User: The target is RPABC3, a subunit shared by DNA-directed RNA polymerases I, II and III, here from Blastocladiales.
Target sequence: MSRGDTYLFNDLFTIADVDKDGQRFDRVSRLTATSANYNADLILDFNNELYPLKAGDKVTLMLTTSLALNGNAATASVSDSWRDKLPSDPRDLSDEYDYVCHGKCYKMEDEGSSQVSVYISFGGLLLRLKAEFKDLAAFTKGENVYLLMRK
Starting minibinder, the first reference: DEEAEEKVLEEMLKARLSQPDKPYIYGISADELEEEFGIDPSSFERLFKAAAKRVGIDDVRVEENERRIYGQATYGKKPLVIYLEL

Computed backbone of the complex, before any changes:
């Protein structure tokens, strides 16, 4: 399975807080977490009804532009837009995960001290990932992104 | 054309039913919905419910506030969730 060319970020996160400032919407919680290998700081809105998470949980998190598994890399096609927004095949990378979102990277901010923040929206649900620029260099503003999570 | 718009959503729901029993969440902006799918965002709730009915999905929820529309259609253990950012 070829994995090195398609993912944007992959690490284990330890959840620090869930809904620290109170829950703002039914079914949606906001977590904060820190990654094991990159010292990345995560803020993530997630559907806590469909995928419950709590402080102290450890979650593998993958951000990628493609769900394709092998050398026959069928990336999302621009010619069939509705199909490109959903997992298209019965067997793809999402088979290894428990929670799948599709959204768009809409902003990158310089944080100083060699750090940047990447912002992804899943229809208004936030992901912010703050880490060293060298570790987030693969992200591009405007690109579609899959979020994959498992415990 | 309302029938064509409804058909787009129907095809999304059908595609979901062929996927595994786990949460899939599709996030889209109002601009993308209109530009890529030709769907008027103000019609989303009505069209989503109509499409789900045509596919045979009875478990449908739609909620809206000033920032977002949430839509979920669930067949068995197969929830399709759409978050539409307004």
């Amino acid at each position: 399975m070829s994995r090195g060319d398609t993912y944007l970020f992959n690490d284990l996160f330890t959840i620090a807080d869930v809904d620290k400032d109170g829950q703002r919407f039914d079914r949606v919680s906001r977590l904060t977490a820190t990654s094991a290998n990159y010292n990345a700081d995560l803020i993530l809105d997630f559907n806590n009804e469909l995928y419950p998470l709590k402080a102290g949980d450890k979650v593998t998190l993958m951000l990628t532009t493609s769900l394709a598994l092998n050398g026959n890399a069928a990336t999302a096609s621009v010619s069939d837009s509705w199909r490109d927004k959903l997992p298209s095949d019965p067997r793809d990378l999402s088979d290894e995960y428990d929670y799948v979102c599709h959204g768009k990277c809409y902003k990158m901010e310089d944080e100083g001290s060699s750090q940047v923040s990447v912002y992804i929206s899943f229809g208004g649900l936030l992901l912010r990932l703050k880490a060293e620029f060298k570790d987030l260099a693969a992200f591009t503003k405007g690109e579609n992104v899959y979020l994959l999570m498992r415990k | 054309d309302e029938e064509a718009e409804e058909k787009v959503l129907e095809e999304m729901l059908k595609a979901r039913l062929s996927q595994p029993d786990k949460p899939y969440i599709y996030g889209i902006s109002a601009d993308e919905l209109e530009e890529e799918f030709g769907i008027d965002p103000s019609s989303f709730e009505r069209l989503f419910k109509a499409a789900a009915k045509r596919v045979g999905i009875d478990d449908v929820r739609v909620e809206e506030n000033e920032r977002r529309i949430y839509g979920q259609a669930t067949y068995g253990k197969k929830p399709l969730v759409i978050y539409l950012e307004l």
The structures and binding effects here are computed by a prediction model, plausible estimates that no experiment has checked. The first candidate combines Gly27Arg, Arg68Lys and Glu85Lys. What happens?

Expert: The modelled interaction gets much weaker, and the reference stays as it is. In the reference, Gly27 in strand 1 pairs backbone to backbone with target His102. Arg68 in strand 3 uses its side chain to hydrogen-bond the backbone of target Gly124. Glu85 in strand 4 hydrogen-bonds target Ser121 and lies against Gly123 and Gly124. The model finds no placement it trusts for the candidate, so its new contacts can't be read. One possible reason is bulk: arginine puts a long side chain where glycine had none. The three replacements can't be separated.

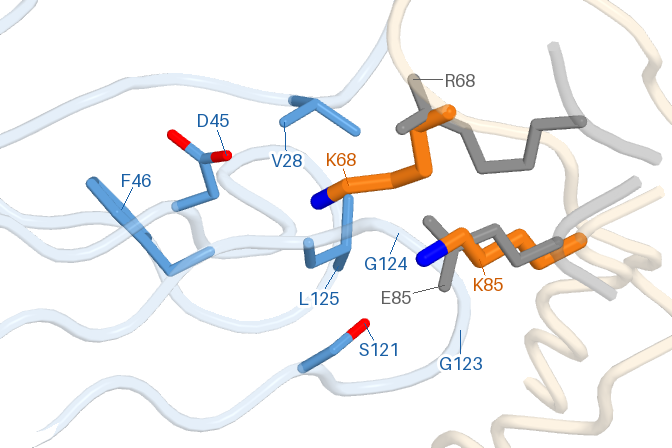
Close-up of Arg68Lys and Glu85Lys laid onto the earlier pose, with old side chains gray, new ones orange and target residues, including Ser121, Gly123 and Gly124, blue. Throughout, dashed lines are the polar contacts of just the one model drawn; a bond that most other predictions lack is treated as absent in the text.

User: What about Met12Arg with Gln72His?

Expert: Much weaker again in the model, so neither replacement is kept. Met12, in helix 1, rests on target Trp82, while Gln72, in strand 3, only grazes target Glu49 and Leu50. The candidate's position on the target is too uncertain to interpret. Arginine probably suits the spot beside Trp82 less well than methionine, because it swaps a greasy side chain for a charged one. His72 was changed at the same time, so the blame can't be fixed on Arg12.

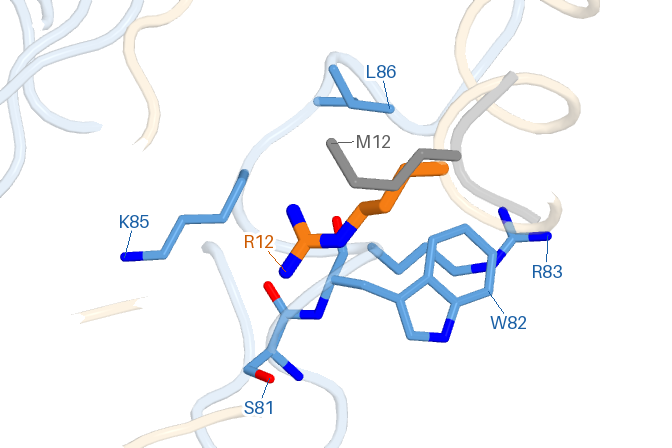
Close-up of Met12Arg laid onto the earlier pose, with target Trp82, Arg83 and Leu86 among the residues drawn.

User: Next come Arg68Asp, Tyr70Trp and Tyr83Ile together. Does the interaction hold?

Expert: No, the modelled interaction weakens greatly, and the reference is unchanged. Arg68 hydrogen-bonds the backbone of target Gly124. Tyr70, also in strand 3, lies against target Arg27 and hydrogen-bonds it. Tyr83, in strand 4, touches target Val28, Gly123 and Leu125 and hydrogen-bonds Asn47. The model can't place the candidate reliably. Isoleucine could still offer a greasy surface at 83, but its side chain can't hydrogen-bond Asn47, which may contribute. The other two replacements may matter as much.

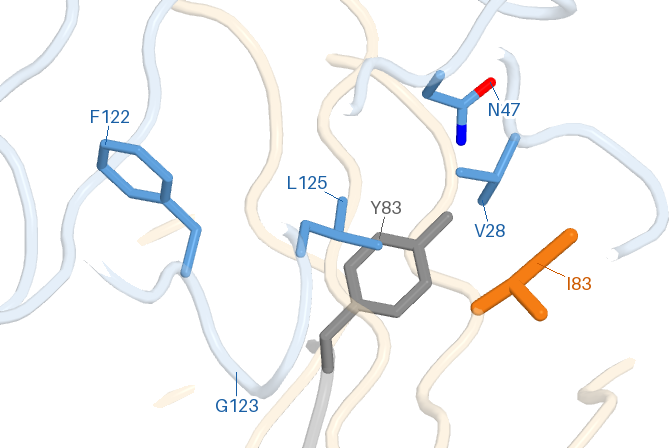
Close-up of Tyr83Ile laid onto the earlier pose, with target Val28, Asn47, Gly123 and Leu125 among the residues drawn.

User: Now Glu11Arg and Arg61Lys. One reverses a charge and the other keeps it.

Expert: The modelled interaction stays about as strong, and the reference is retained. Glu11, in helix 1, sits against target Trp82, whereas Arg11 only skims it. Arg61, in strand 2, forms a salt bridge with target Glu49 despite lying near the like-charged Arg27. Lys61 stays near Arg27 but loses that bridge. The binder's Phe37 also loses its contact with Trp82. These losses would suggest a weaker interaction, so the contacts don't explain the steady result.

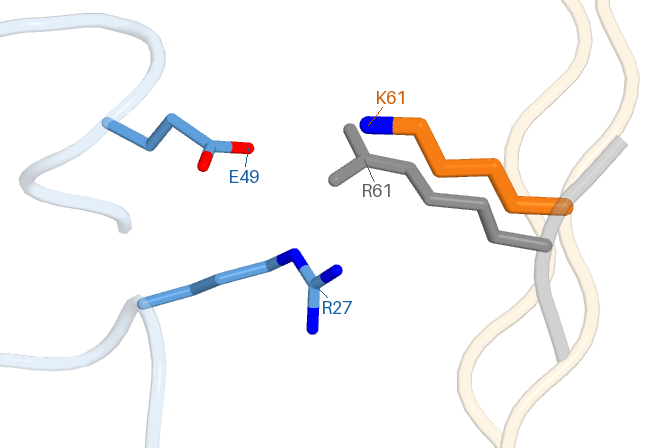
Close-up of Arg61Lys, with target Arg27 and Glu49.

User: How does Pro23Ile with Glu32Asp do?

Expert: The modelled interaction gets stronger, so both replacements are carried forward in a new reference. Pro23, at the start of strand 1, touches target Leu50 and Tyr99 and pairs through its backbone with Val100. Ile23 keeps all of this, reaches Tyr51 and adds a backbone hydrogen bond with Asp98. That fits general chemistry, since proline's backbone has less capacity for hydrogen bonding than isoleucine's. In helix 2, Asp32 keeps Glu32's salt bridge with target Lys104. Nearby, the binder's Lys22 shifts its contact from Asp98 to Ser94, and Tyr24 loses a hydrogen bond to Ser94. The gain belongs to the pair, as neither replacement is tested alone.

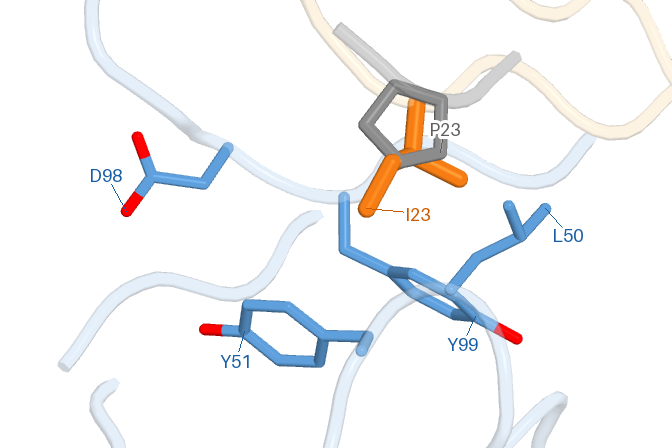
Close-up of Pro23Ile, with target Leu50, Tyr51, Asp98 and Tyr99.

User: On that new reference, what do Ser18Gly, Tyr24Phe and Phe37Leu do?

Expert: Taken together, they leave the modelled interaction about as strong as before, and none is adopted. Ser18, at the end of helix 1, rests on target Pro87, but Gly18 has no lasting contact. Phe24, in strand 1, keeps Tyr24's contact with target Val100 and adds Tyr146. In helix 2, Phe37 lies against target Asp80, Trp82 and Arg83, while Leu37 holds none of them. The binder's Tyr26 also leaves Trp82, though Glu36 gains a salt bridge with Lys104. Phe24 probably fits because it retains the aromatic ring.

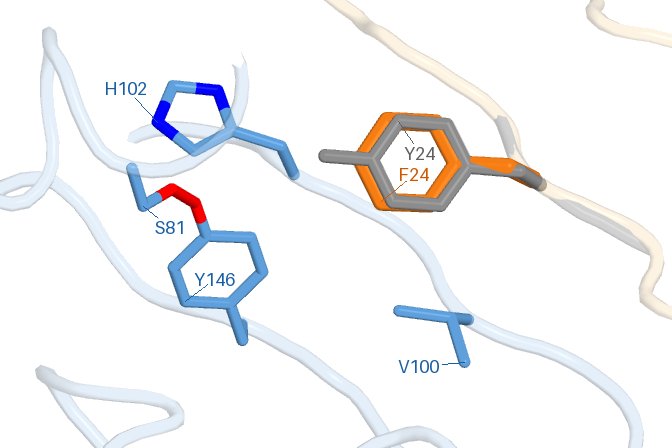
Close-up of Tyr24Phe, with target Ser81, Val100, His102 and Tyr146.

User: And Lys22Leu plus Ile28Lys, which remove one positive charge and add another?

Expert: The modelled interaction becomes much weaker, and the reference stands. Lys22, in the loop before strand 1, touches target Ser94 and forms a salt bridge with Asp95. Ile28, in strand 1, makes only slight contact with Gly123. No dependable arrangement emerges for the candidate. Leucine has no charge to pair with Asp95, a likely handicap, but Lys28 could also be responsible.

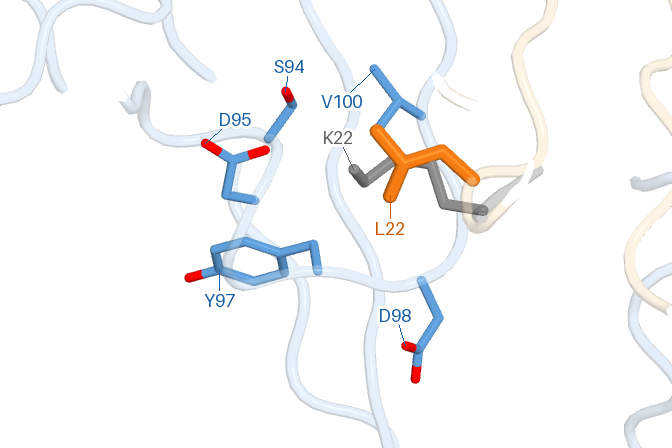
Close-up of Lys22Leu, with target Ser94, Asp95, Asp98 and Val100 among the residues drawn.

User: Would Val8Asn and Tyr24Lys be tolerated?

Expert: They are not: the model predicts a much weaker interaction, and the reference remains. Val8, in helix 1, lightly touches target Trp82 and Arg83, and Asn8 has no stable contact. Tyr24 sits against target Val100, but Lys24 merely brushes Val100 and Ser94. The binder's Ala15 also comes away from Trp82. A charged lysine is probably a poorer match for nonpolar Val100 than an aromatic ring, though Asn8 may share the blame.

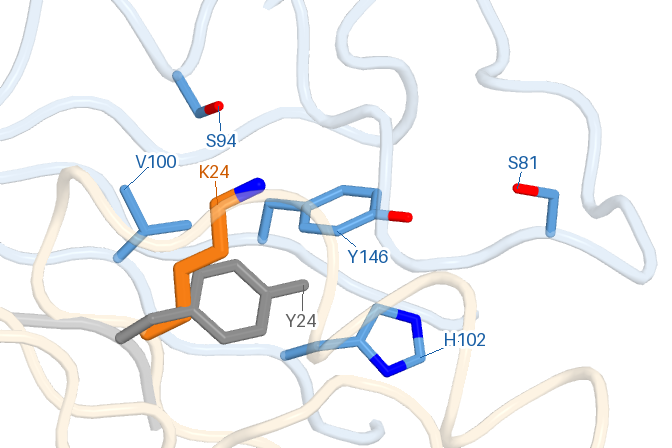
Close-up of Tyr24Lys, with target Ser94, Val100, His102 and Tyr146 among the residues drawn.

User: Then consider Tyr24Gly and Phe37Ala, which both shrink the side chain.

Expert: This candidate's modelled interaction is much weaker, so nothing carries over. The reference has Tyr24 against target Val100 and Phe37 against Asp80, Trp82 and Arg83. With both aromatics gone, the model can't settle on a credible binding position. Lost contact surface is the likely reason, since glycine has no side chain and alanine only a small one. The result doesn't show which loss matters more.

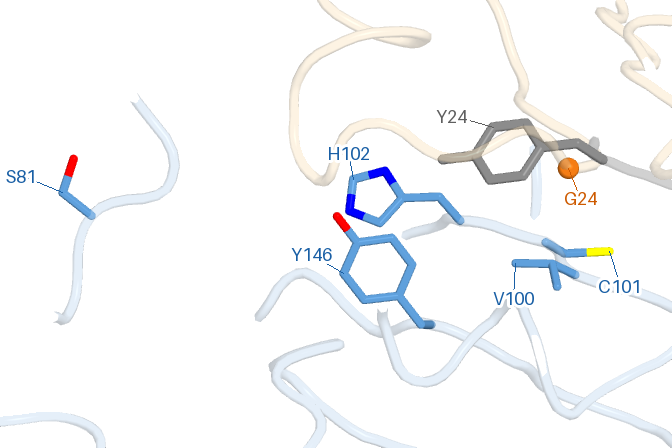
Close-up of Tyr24Gly, with target Val100, Cys101, His102 and Tyr146 among the residues drawn.

User: How about Ile23Leu, Ile25Arg and Tyr70Arg?

Expert: The modelled interaction drops sharply, and the reference keeps its two isoleucines and Tyr70. Ile23 touches target Leu50, Tyr51 and Tyr99, with backbone bonds to Asp98 and Val100. Ile25, further along strand 1, lies against Tyr99 and Cys101 and pairs through its backbone with Val100 and His102. Tyr70 rests on Arg27. The candidate's pose is unreliable. Arg25 may be a problem because it brings charge to a largely nonpolar contact, but the trial can't isolate it from the other two.

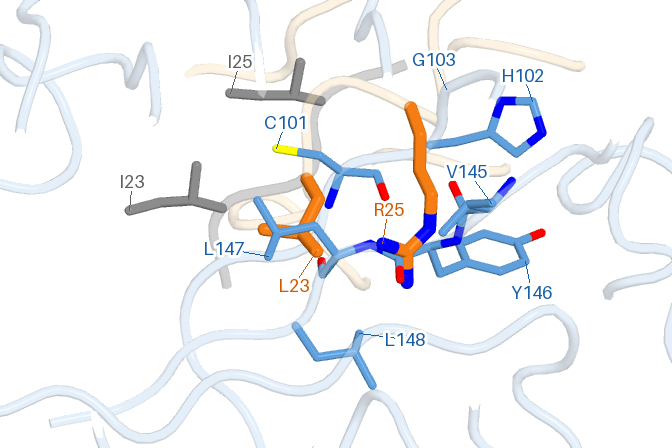
Close-up of Ile23Leu and Ile25Arg laid onto the earlier pose, with target Cys101, His102 and Tyr146 among the residues drawn.

User: What is predicted for Lys22Glu, Leu84Met and Glu85Arg?

Expert: A much weaker interaction, leaving the reference in place. Lys22 forms a salt bridge with target Asp95. Leu84, in strand 4, has a faint contact with Gly123, and its neighbor Glu85 hydrogen-bonds Ser121 and touches Gly123 and Gly124. The model offers no convincing pose with the replacements. Glu22 would set a negative charge near negative Asp95, so repulsion is a plausible cause. Met84 and Arg85 remain possible contributors.

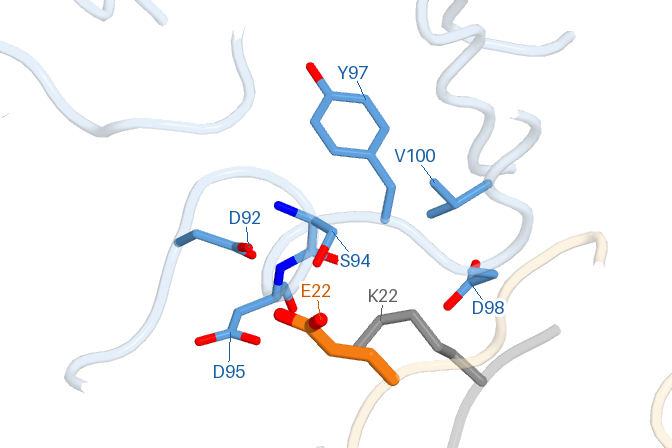
Close-up of Lys22Glu laid onto the earlier pose, with target Asp92, Ser94, Asp95 and Asp98 among the residues drawn.

User: Glu36Gln and Leu84Tyr look like edits at quieter positions. Are they?

Expert: Not according to the model, which gives a much weaker interaction, so both are dropped. Glu36, in helix 2, is only in marginal contact with target Ser79 and Lys104, and Leu84 is equally marginal against Gly123. The candidate has no pose firm enough to show what changes. Such slight starting contacts don't explain so large a drop.

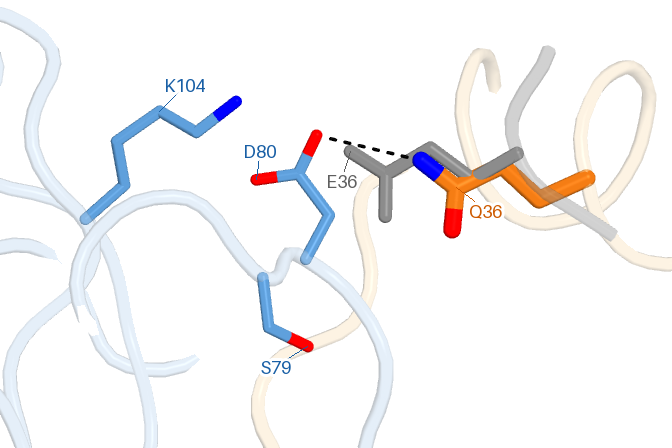
Close-up of Glu36Gln, with target Ser79, Asp80 and Lys104.

User: What if two arginines are added, Ala15Arg and Gln19Arg?

Expert: The modelled interaction is essentially unchanged, and the reference stays without them. Ala15, in helix 1, sits against target Trp82, while Arg15 only grazes Val78. In the following loop, Gln19 has a weak contact with Lys85, whereas Arg19 forms salt bridges with Asp92 and Asp95. The binder's Lys14 gains contact with Trp82 and Lys22 with Asp95, but Met12, Tyr26 and Phe37 all lose Trp82. The new charge pairing may be offset by this lost contact.

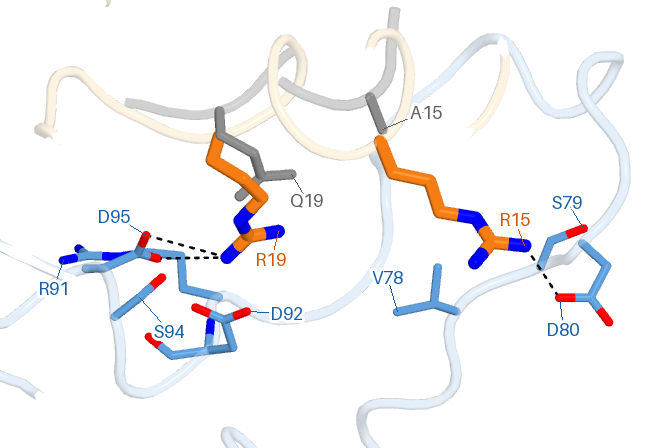
Close-up of Ala15Arg and Gln19Arg, with target Val78, Asp92 and Asp95 among the residues drawn.

User: Next, Ala50Ser, Glu63Gly and Glu85Gln. Two of them remove a negative charge.

Expert: The modelled interaction gets stronger, and all three join Ile23 and Asp32 in the new reference. Position 50, in helix 3, has no lasting target contact before or after. Glu63, in strand 2, forms a salt bridge with target Arg27 but also lies near like-charged Asp26; Gly63 touches neither. Gln85 keeps Glu85's hydrogen bond to Ser121 and its contact with Gly123 and Gly124. Elsewhere, Lys22 gains contact with Asp98 and Tyr70 loses its contact with Arg27. Relief from repulsion by Asp26 might help, but the credit can't be divided among the three.

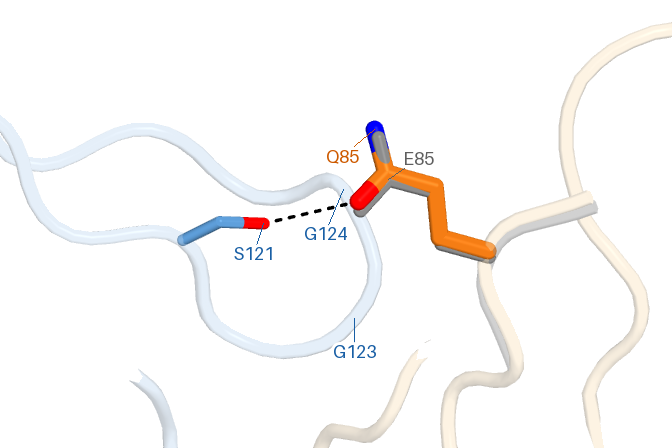
Close-up of Glu85Gln, with target Ser121, Gly123 and Gly124.

User: Against this updated reference, how do Arg67Glu and Tyr83Phe fare?

Expert: Their modelled interaction is much weaker, so the reference keeps Arg67 and Tyr83. Arg67, in a loop, lies near target Arg24, and reversing its charge might have seemed favorable there. Tyr83 touches target Val28, Gly123 and Leu125 and hydrogen-bonds Asn47. The candidate's placement is not trustworthy. Phe83 keeps the ring but lacks the hydroxyl, so losing the Asn47 bond may matter. Glu67 can't be ruled out as the cause.

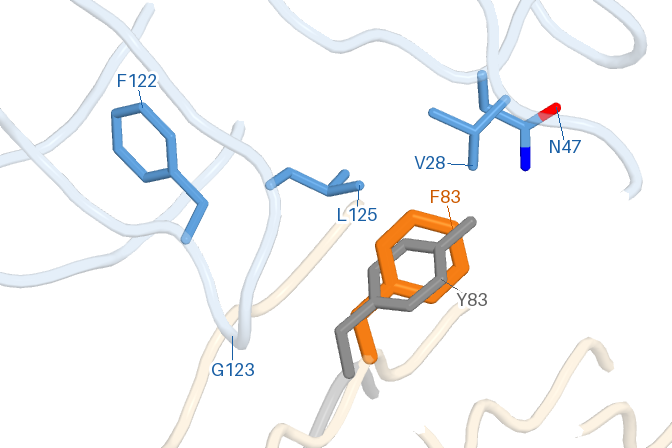
Close-up of Tyr83Phe, with target Val28, Asn47, Gly123 and Leu125 among the residues drawn.

User: And Ser18Asp, Lys22Arg and Tyr83Trp?

Expert: Again the modelled interaction is much weaker, and the reference doesn't change. Asp18 loses Ser18's contact with target Pro87. Arg22 keeps the salt bridge with Asp95 and the contact with Ser94, but gives up Asp98 and Val100. Trp83 still touches Val28, Gly123 and Leu125 without the hydrogen bond to Asn47. The binder's Arg68 also leaves Leu125, and Gln85 loses its bond to Ser121. As with the other replacements at 83, the missing Asn47 bond is a plausible factor, though not an isolated one.

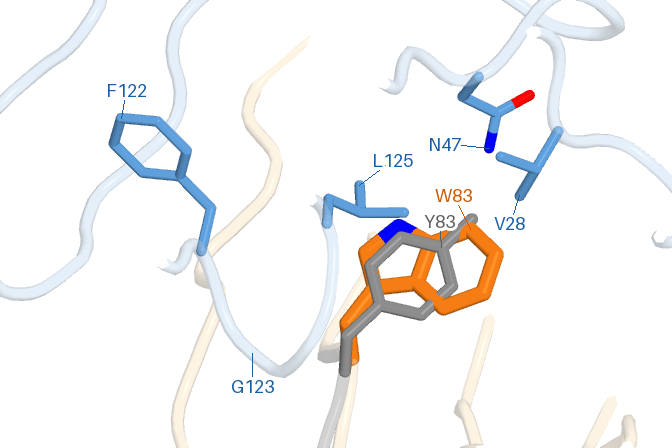
Close-up of Tyr83Trp, with target Val28, Asn47, Gly123 and Leu125 among the residues drawn.

User: What do Met12Phe and Pro20Gln do?

Expert: They make the modelled interaction weaker, though less drastically than many other candidates, and the reference is kept. Phe12 still lies against target Trp82, and the binder's Leu9, Leu33 and Ile82 also reach that residue. Gln20, in the loop after helix 1, loses Pro20's slight contact with Asp95. More contact with Trp82 accompanies a poorer prediction, so the contacts don't account for this result.

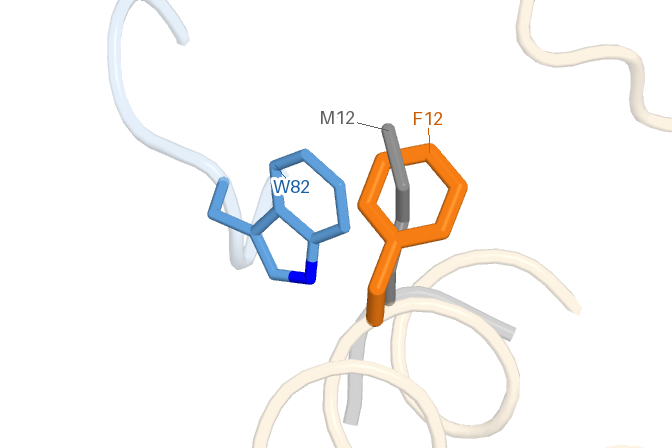
Close-up of Met12Phe, with target Trp82.

User: Which candidate is best overall?

Expert: The one with Ala50Ser, Glu63Gly and Glu85Gln, built on Pro23Ile and Glu32Asp. Its modelled interaction is stronger than the starting design's, and its predicted interface is confident.
Final sequence: DEEAEEKVLEEMLKARLSQPDKIYIYGISADDLEEEFGIDPSSFERLFKSAAKRVGIDDVRVGENERRIYGQATYGKKPLVIYLQL

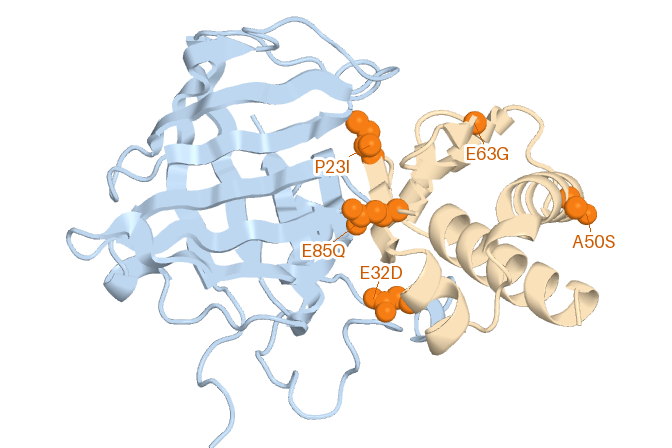
The whole final complex, with the target pale blue, the binder pale orange and the side chains that differ from the start shown as orange spheres.

User: So what does this target want from a binder?

Expert: The predictions favor a strand that pairs with target residues 98 to 102, flanked by greasy and polar contacts. In strand 1, Ile23 and Ile25 combine backbone pairing with nonpolar side chains. Position 24 appears to want an aromatic: phenylalanine appears in a candidate that holds steady, lysine and glycine in much weaker ones. Gly27 also pairs through its backbone, and the one candidate with arginine there does badly.

Around target Trp82, the final design uses Val8, Met12, Tyr26 and Phe37. Methionine is the safest choice at 12, since the candidates with arginine and phenylalanine both weaken. Position 37 is less clear: leucine is tolerated in one combination, while alanine appears in a poor one.

Lysine is favored at 22, near target Asp95 and Asp98. Candidates with leucine, glutamate or even arginine there are all much weaker. Tyrosine is favored at 83, where it offers both a ring and a hydrogen bond to Asn47; isoleucine, phenylalanine and tryptophan all appear in much weaker candidates. Arg68 reaches the backbone of Gly124, and neither lysine nor aspartate does well in its place. At 85, glutamine or glutamate looks better than lysine or arginine. Asp32 keeps a salt bridge with Lys104.

The main things to avoid are charge in the nonpolar contacts, negative charge beside Asp95 and loss of the aromatic at 24. Because every candidate combines replacements, these are preferences to test one at a time, not settled rules.